# Notes on an antibody Fv at an acidic face of an acyl carrier protein

## The surface under the binder

The binder covers a face of a Streptomycetaceae acyl carrier protein where helix ends meet loops, greasy side chains sit among acidic ones, and a proline-rich loop lines one edge. Acyl carrier proteins ferry growing acyl chains between enzymes. The binder is an antibody Fv, with chains VH and VL.

Target sequence: MTTTRYAHLTHRLVHKFQVDPAVIHPEASLSDLELDSLAVVELTMTLQDDWGISLDNSETPPGTTLSQLLSMAAQAPPLNP

Starting Fv, VH then VL: VH: DVQLQESGPSLVKPSQTLSLTCSVTGDSITRRRWSWIRKFPGNRLEYMGYVGYKGRTYYNPSLKSRISITRDTSKNQYYLDLNSVTTEDTATYYCANLKRGYWGQGTLVTVSA VL: DIVLTQSPATLSVTPGNSVSLSCRASQSSNNDIHWYQQKSHESPRLLIKAVSTRLSGIPSRFSGSGSGTDFTLSINSVETEDFGMYFCQQEGWESNTFGGGTKLEIK

In silico complex, binder last:
């Protein structure tokens, strides 16, 4: 991990999800970014495509931080095994 | 320097629609979840609902048939409409972004014949 | 929907003493509980987010704790400026609920 993945995630959050860049930092939770549950599903699917991984959406509650999300991604299996 | 300011009538008659405006300065209305909260006599707070990401809304089920929250991104404002009010809707109404802790000063709306 | 029950409704304290304010959720709500202070004629002020995270500028005498359904706001050595209403608030993905509040008043 993955300064490259954090930068990628940040770019997606700002440009695809219209998140205010000022609130983005590794310990910010998904709810701190003011995303709703549908937006989080969209984000998860975007990262699965971008990174070729399978993320478990059942483990992304509102309190999930960006650093936790990146850790989950680092441990995630390939999308197409 | 984010500021929120409620505006609208202070007196509304029963059965009418209560309509309030929140003017936001120092932040873009499109980047945040913007809520309405009210405080009843006796200091009870009630979360009413929000407008947020892509203009999606959430309304407290207790108000669902009567409430509408909308926004105008060109004016950087969002609005509350509460239909068919009764004296039980008398409260101080706040606009807010709960996540950032931004609150307006509140506006008292009295519902009385 | 989640219900938040705050107790006691009123808590009388002499400045300098410490207090604990209780918030009980009807369903498990870890990491989604926030604490607000509201003084007379003021808007609510967020003190603690996500159970225990104190916001910048909030005195260290305020602390939050708890898990599951039971949450506590603690104020060590209450100061005269601390008197007022305290609310817990549960944040869901879309829904939000406030507790009934605890009034902290001078004994």
């Amino acid at each position: 991990m993955t300064t490259t993945r954090y930068a990628h995630l940040t770019h997606r959050l700002v440009h695809k999800f219209q998140v205010d860049p000022a609130v983005i930092h590794p310990e910010a939770s998904l709810s701190d970014l003011e995303l709703d549950s549908l937006a989080v599903v969209e984000l998860t699917m975007t990262l699965q495509d971008d990174w070729g991984i399978s993320l478990d959406n059942s483990e992304t509650p509102p309190g999930t931080t960006l650093s936790q999300l990146l850790s989950m991604a680092a441990q995630a299996p390939p999308l197409n095994p | 320097d984010v500021q929120l300011q409620e505006s609208g009538p202070s007196l509304v008659k029963p059965s009418q629609t209560l309509s309030l405006t929140c003017s936001v300065t120092g932040d873009s209305i499109t980047r945040r979840r913007w809520s309405w909260i009210r405080k009843f006599p006796g200091n009870r707070l009630e979360y009413m609902g929000y407008v947020g990401y892509k203009g999606r809304t959430y309304y407290n089920p207790s108000l669902k048939s009567r409430i509408s929250i909308t926004r105008d991104t060109s004016k950087n404002q969002y609005y509350l409409d509460l239909n068919s009010v009764t004296t039980e809707d008398t409260a101080t109404y706040y606009c807010a972004n709960l996540k950032r802790g931004y609150w307006g000063q509140g506006t008292l709306v009295t519902v009385s014949a | 929907d989640i219900v938040l029950t705050q107790s006691p409704a009123t808590l009388s304290v002499t400045p300098g003493n410490s207090v604990s304010l209780s918030c009980r959720a009807s369903q498990s709500s870890n990491n989604d509980i926030h604490w607000y202070q509201q003084k007379s004629h003021e808007s609510p002020r967020l003190l603690i987010k996500a159970v225990s995270t104190r916001l910048s500028g909030i005195p260290s005498r305020f602390s939050g704790s708890g898990s599951g359904t039971d949450f506590t706001l603690s104020i060590n050595s209450v100061e005269t400026e601390d008197f007022g209403m305290y609310f817990c608030q549960q944040e869901g993905w879309e829904s939000n609920t406030f507790g009934g509040g605890t009034k902290l008043e001078i004994k």

Numbering runs sequentially along each chain. Structures and the direction of every binding change were computed, not measured, so whether any of these designs truly binds is unknown.

On the target, Asp20, Asp32, Glu34 and Asp36 supply negative charge; Phe17, Val23, Leu30, Leu38 and Val40 supply greasy surface; Pro61 and Pro62 form the loop edge. In the starting model, VH Arg31, Arg32, Arg56 and Lys99 made salt bridges to the acids, VH Tyr53 lay against Phe17 and Ala39, and VL Trp93 sat among Leu30, Val40 and the prolines. This design was the first incumbent.

## The VL edge

The first variant carried two VL substitutions, D32F in CDR-L1 and N96S in CDR-L3. Neither Asp32 nor Asn96 had a steady target contact. The pair ranked worse in silico, and the incumbent stayed. Neither new side chain was placed with confidence, so the contacts do not explain the drop.

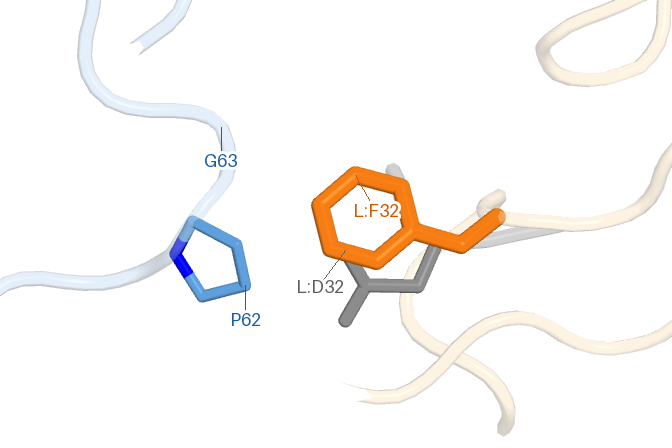
Close-up of VL D32F near target Pro62 and Gly63, with the old side chain in gray, the new one in orange and the target's residues in blue. These views use one predicted model apiece and draw its polar contacts as dashes; the text goes by what most predictions agree on, which may be fewer bonds.

## The tip of CDR-H3

The next variant changed VH Lys99 to proline, K99P. Lys99 had a salt bridge with Asp32, a hydrogen bond to Ser31, and packing against both residues and Glu34. The substitution was predicted to be beneficial and became the incumbent. Pro99 kept only packing, on Ser31 and Glu34. Elsewhere, VH Arg33 and VL Glu91 gained hydrogen bonds to Ser31, and VL Asp32 gained one to the backbone of Gly63, while VL Glu94 lost one to the backbone of Ser37. Proline's stiffness may have steadied the loop, though the contacts cannot show it.

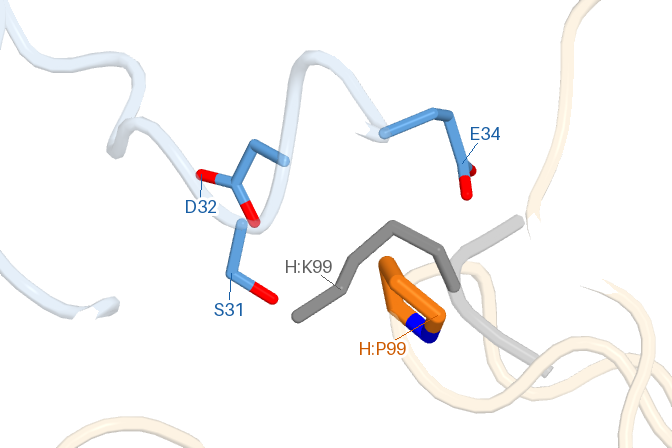
Close-up of VH K99P beside target Ser31, Asp32 and Glu34.

## CDR-L1 at the proline loop

D32F in VL was then modelled alone. Asp32 now held its hydrogen bond to the backbone of Gly63. The variant ranked far worse, and the incumbent stayed. Phe32 did lie against Pro61, Pro62 and Gly63, but VH Arg33 lost its hydrogen bond to Ser31. Greasy contact with the prolines apparently did not make up for the lost polar ones.

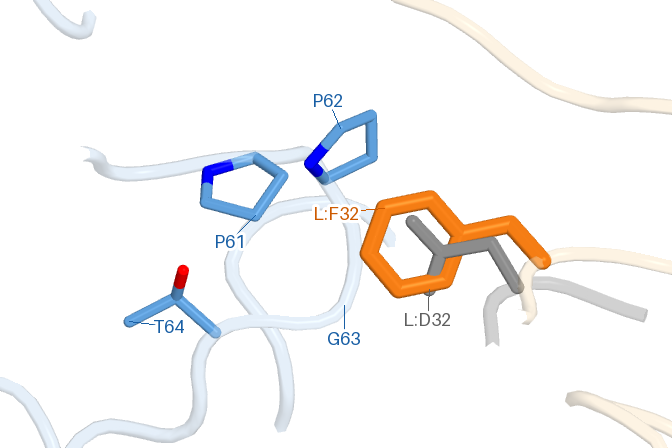
Close-up of VL D32F with target Pro61, Pro62, Gly63 and Thr64.

## The VH arginines and CDR-H2

Two VH substitutions came together next: R32Y in CDR-H1 and Y53N in CDR-H2. Arg32 made a salt bridge with Glu34, and Tyr53 covered Phe17 and Ala39. In silico the variant underperformed the incumbent by a wide margin and was dropped. Neither new side chain could be placed reliably. Losing the positive charge opposite Glu34 is a likely contributor, but the two changes were not separated.

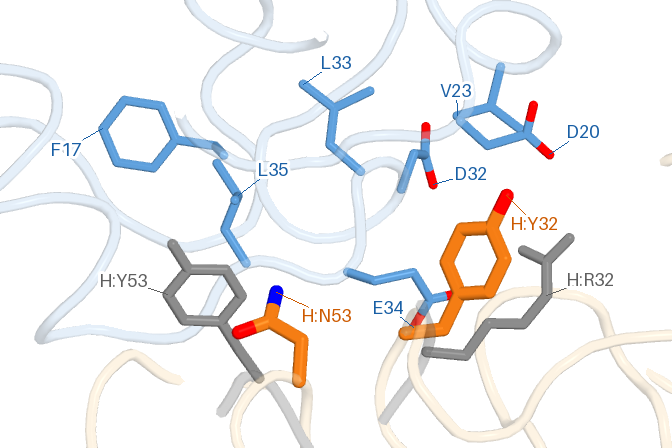
Close-up of VH R32Y and Y53N, laid onto the earlier design's pose, with target residues including Phe17, Asp20 and Glu34.

Another VH pair followed, R33A and P99A. Arg33 hydrogen-bonded to Ser31 and, through its own backbone, to Glu34, which it also packed against; Pro99 rested on Ser31 and Glu34. This variant was predicted to bind far worse, leaving the incumbent in place. The model gave no trustworthy position for either alanine. Alanine has neither arginine's charge nor its polar reach, which may account for part of the loss; the share due to position 99 is unknown.

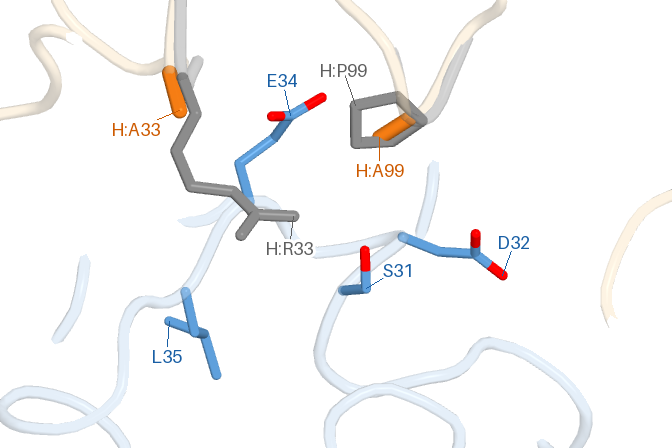
Close-up of VH R33A and P99A, laid onto the earlier design's pose, near target Ser31, Asp32, Glu34 and Leu35.

The following variant joined Y53R in CDR-H2 to R100Y in CDR-H3, both in VH. Tyr53 still lay on Phe17 and Ala39, and Arg100 hydrogen-bonded to the backbone of Asp32. The pair ranked better and became the incumbent. Arg53 hydrogen-bonded to the backbones of Phe17, Gln18 and Glu34 and packed on Glu34. Tyr100 kept the bond to Asp32's backbone and added packing there. VH Arg33 gained a salt bridge with Glu34 and a hydrogen bond to the backbone of Leu35, and VH Lys54 gained one to Gln18; VH Arg31 lost its packing on Asp20. A positive charge at 53 plausibly suits the neighbourhood of Glu34, though credit cannot be split between the two changes.

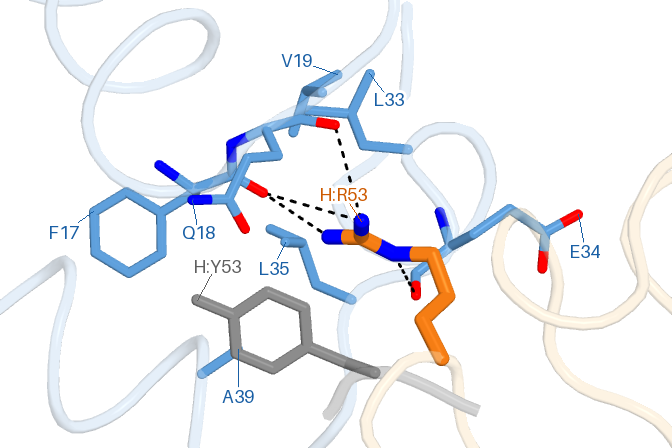
Close-up of VH Y53R with target residues including Phe17, Gln18 and Glu34.

## The centre of CDR-L3

In VL, E91F and W93S were then combined. Glu91 hydrogen-bonded to Ser31 and touched Pro62. Trp93 filled a broad patch from Leu30, Leu35 and Val40 to Pro61 and Pro62, with a hydrogen bond to the backbone of Thr60. The variant was predicted to be strongly deleterious, and the incumbent stayed. The binder settled in a different pose, with Phe91 on Val41 and Met45, and Ser93 near Thr44, Leu55 and Asn57. Serine is far too small to replace tryptophan's aromatic surface, which may have helped unseat the original pose.

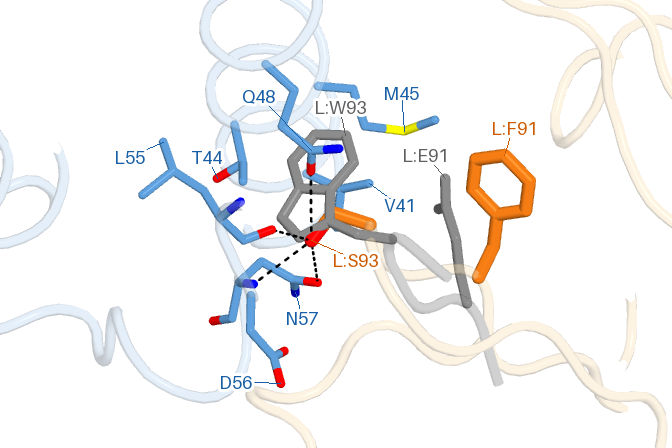
Close-up of VL E91F and W93S, with the old binder laid onto the new pose, near target residues including Val41, Met45 and Asn57.

## CDR-H2 and CDR-L2

VH Gly52 in CDR-H2, which had no steady target contact, was replaced by serine, G52S. The prediction was neutral, and the incumbent was kept. Ser52 hydrogen-bonded to Asp36 and packed on it, so a sensible polar contact brought no detectable gain by itself.

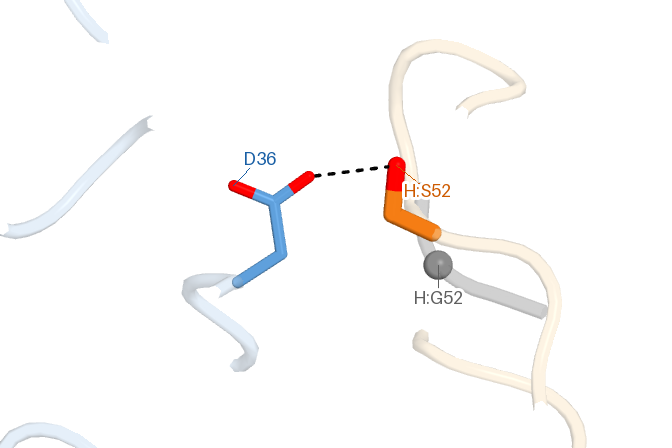
Close-up of VH G52S beside target Asp36.

VL Leu55 in CDR-L2, also without a steady target contact, became alanine, L55A. This variant ranked level with the incumbent, which was retained. Ala55 touched nothing on the target either, consistent with a position outside the interface.

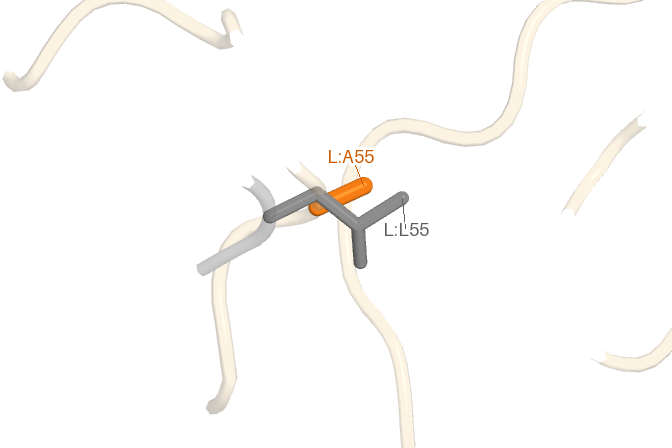
Close-up of VL L55A, where no target residue is close enough to be drawn.

## VH positions 53 and 100

R53K and Y100I in VH were modelled together. Arg53 held the backbones of Phe17, Gln18 and Glu34, while Tyr100 bonded to the backbone of Asp32 and packed on that residue. The variant was predicted to weaken binding greatly, and the incumbent stood. Lys53 retained only packing on Glu34, and Ile100 merely grazed that residue. VH Arg33 lost its hydrogen bonds to Ser31 and to Leu35's backbone; VH Lys54 exchanged its bond to Gln18 for a salt bridge with Glu42. Isoleucine cannot form tyrosine's side-chain hydrogen bond, a probable part of the loss.

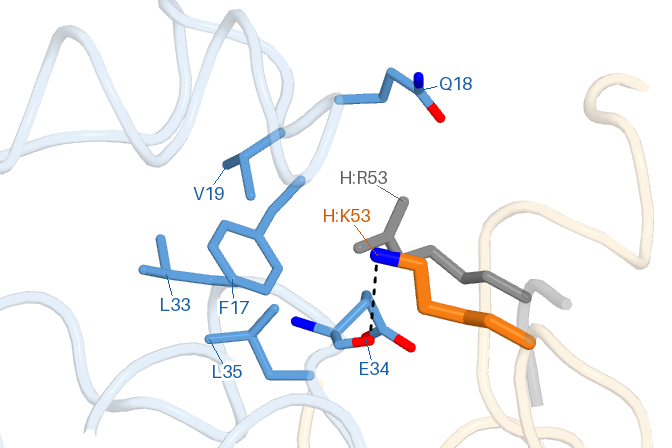
Close-up of VH R53K with target residues including Phe17, Gln18 and Glu34.

Y100F then altered VH Tyr100 alone, removing just its hydroxyl. It ranked far worse than the incumbent, which remained. Phe100 had no reliably modelled position. Because the aromatic ring was preserved, the hydroxyl, and with it the hydrogen bond to Asp32's backbone, is the likeliest missing element.

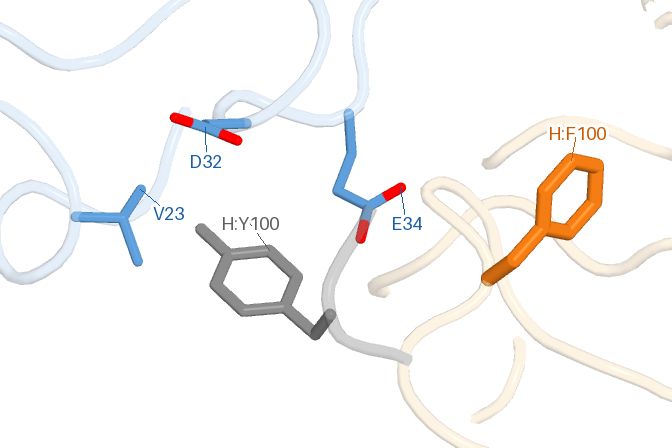
Close-up of VH Y100F, laid onto the earlier design's pose, near target Val23, Asp32 and Glu34.

## CDR-L3 and CDR-H2 around Ser37 and Asp36

The VL pair E91D and E94Y came next. Glu91 hydrogen-bonded to Ser31 and rested on Pro62; Glu94 only brushed Ser37. The variant underperformed badly in silico, and the incumbent stayed. Neither replacement was confidently placed. Tyrosine's bulk beside Ser37 may have been unwelcome, but the pair leaves that open.

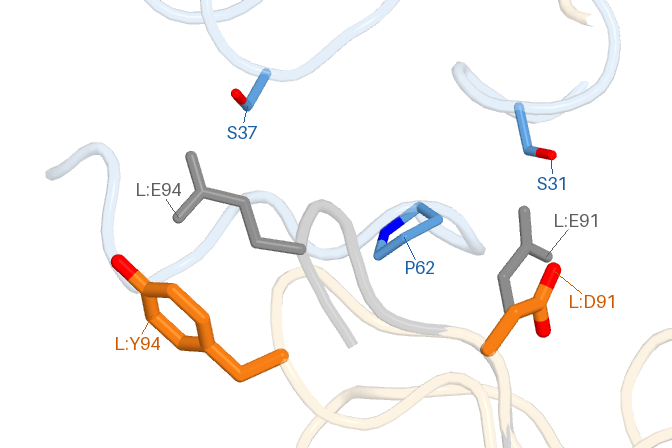
Close-up of VL E91D and E94Y, laid onto the earlier design's pose, near target Ser31, Ser37 and Pro62.

VH G52S returned, now paired with S95T in VL CDR-L3. Neither Gly52 nor Ser95 had a steady target contact. Together they were predicted to strengthen binding, and the variant became the incumbent. Ser52 again bonded to Asp36 and packed on it, Thr95 touched nothing steadily, VH Tyr58 gained a hydrogen bond to Asp36, and VL Glu94 packed on Ser37. More polar contact around Asp36 may have helped, but G52S alone had been neutral and S95T was never modelled alone, so the source of the gain is unresolved.

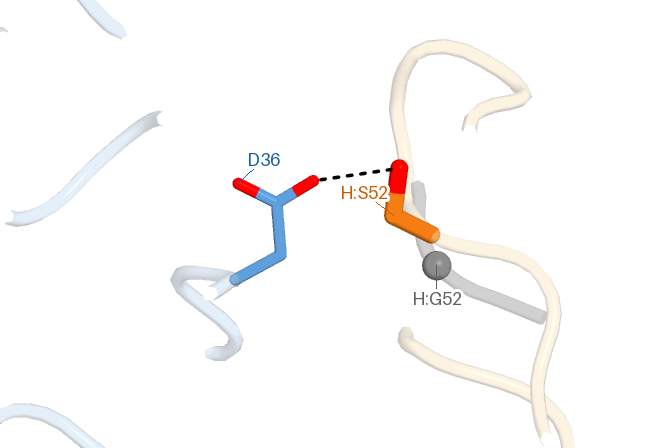
Close-up of VH G52S beside target Asp36.

The next variant combined VH R56G with VL E91D. Arg56 made a salt bridge with Asp36 and packed on Leu38; Glu91 kept its contacts with Ser31 and Pro62. The result was predicted to bind far worse, and the incumbent held. Asp91 preserved both of Glu91's contacts, whereas Gly56 made none, and VH Tyr58 lost its contacts with Asp36, Ser37 and Leu38. The missing charge opposite Asp36 is therefore the likelier cause, though not an isolated one.

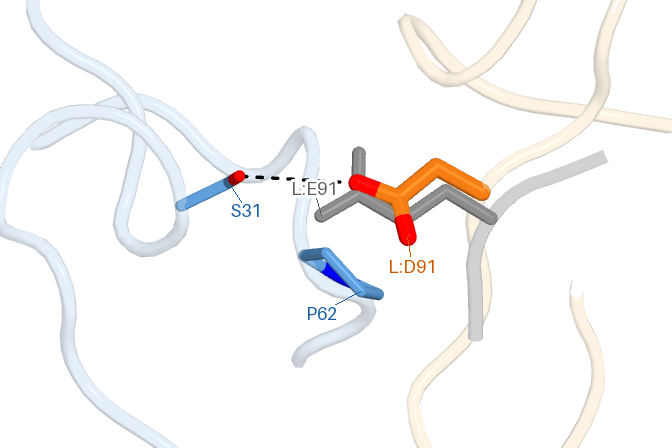
Close-up of VL E91D near target Ser31 and Pro62.

## CDR-H1 with CDR-L3

R33N in VH was paired with G92V in VL. Arg33 made a salt bridge with Glu34 and hydrogen bonds to Ser31 and Leu35's backbone, while Gly92 only skimmed Pro62. The variant ranked far worse, so the incumbent was unchanged. Neither substituted residue was placed with confidence. Asparagine is polar but uncharged and cannot replace the salt bridge, a likely factor alongside any effect of Val92.

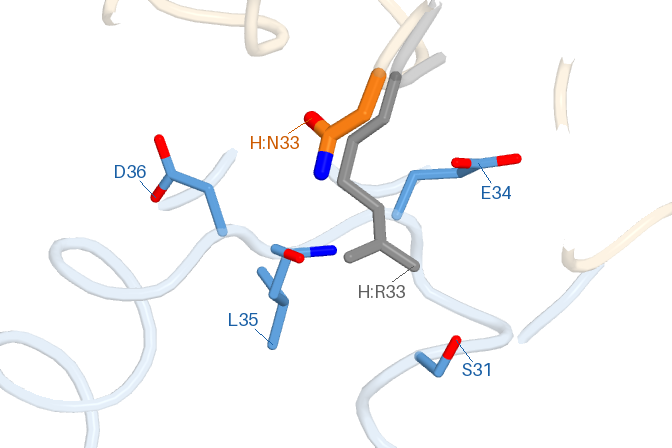
Close-up of VH R33N, laid onto the earlier design's pose, near target Ser31, Glu34, Leu35 and Asp36.

## The complete interface

The best design overall was the incumbent carrying VH G52S, Y53R, K99P and R100Y with VL S95T. It was predicted to bind far better than the starting Fv.

Final Fv, VH then VL: VH: DVQLQESGPSLVKPSQTLSLTCSVTGDSITRRRWSWIRKFPGNRLEYMGYVSRKGRTYYNPSLKSRISITRDTSKNQYYLDLNSVTTEDTATYYCANLPYGYWGQGTLVTVSA VL: DIVLTQSPATLSVTPGNSVSLSCRASQSSNNDIHWYQQKSHESPRLLIKAVSTRLSGIPSRFSGSGSGTDFTLSINSVETEDFGMYFCQQEGWETNTFGGGTKLEIK

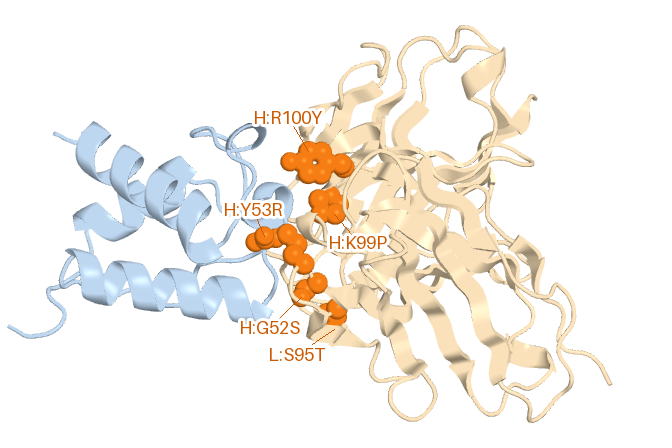
The whole final complex, with the target in pale blue, the binder in pale orange, and side chains that differ from the start as orange spheres.

## What this surface asks of a binder

The predictions favor positive charge facing the target's acids: VH Arg32 and Arg33 at Glu34, and VH Arg56 at Asp36. Every variant that removed one of these fell far behind, though always with a second substitution present. At VH 53, arginine, with its several hydrogen bonds, appeared in a better-ranked pair, and lysine in a much worse one.

Charge was not favored everywhere. At VH 99, proline alone outranked lysine despite losing a salt bridge. VH 100 favors tyrosine, an aromatic ring with a hydroxyl; phenylalanine alone was strongly disfavored.

On the VL side, the predictions favor keeping Trp93 as a broad aromatic anchor among the leucines and prolines, with Glu91 beside Ser31, although their replacements were never separated from other changes. VL 32 favors a small acid over phenylalanine, even next to prolines. Serine at VH 52 is tolerated and may help in combination, while VL 55 seems free to vary, at least to alanine.

The things to avoid are uncharged replacements for the arginines facing Glu34 and Asp36, loss of the hydroxyl at VH 100, and greasy bulk at VL 32.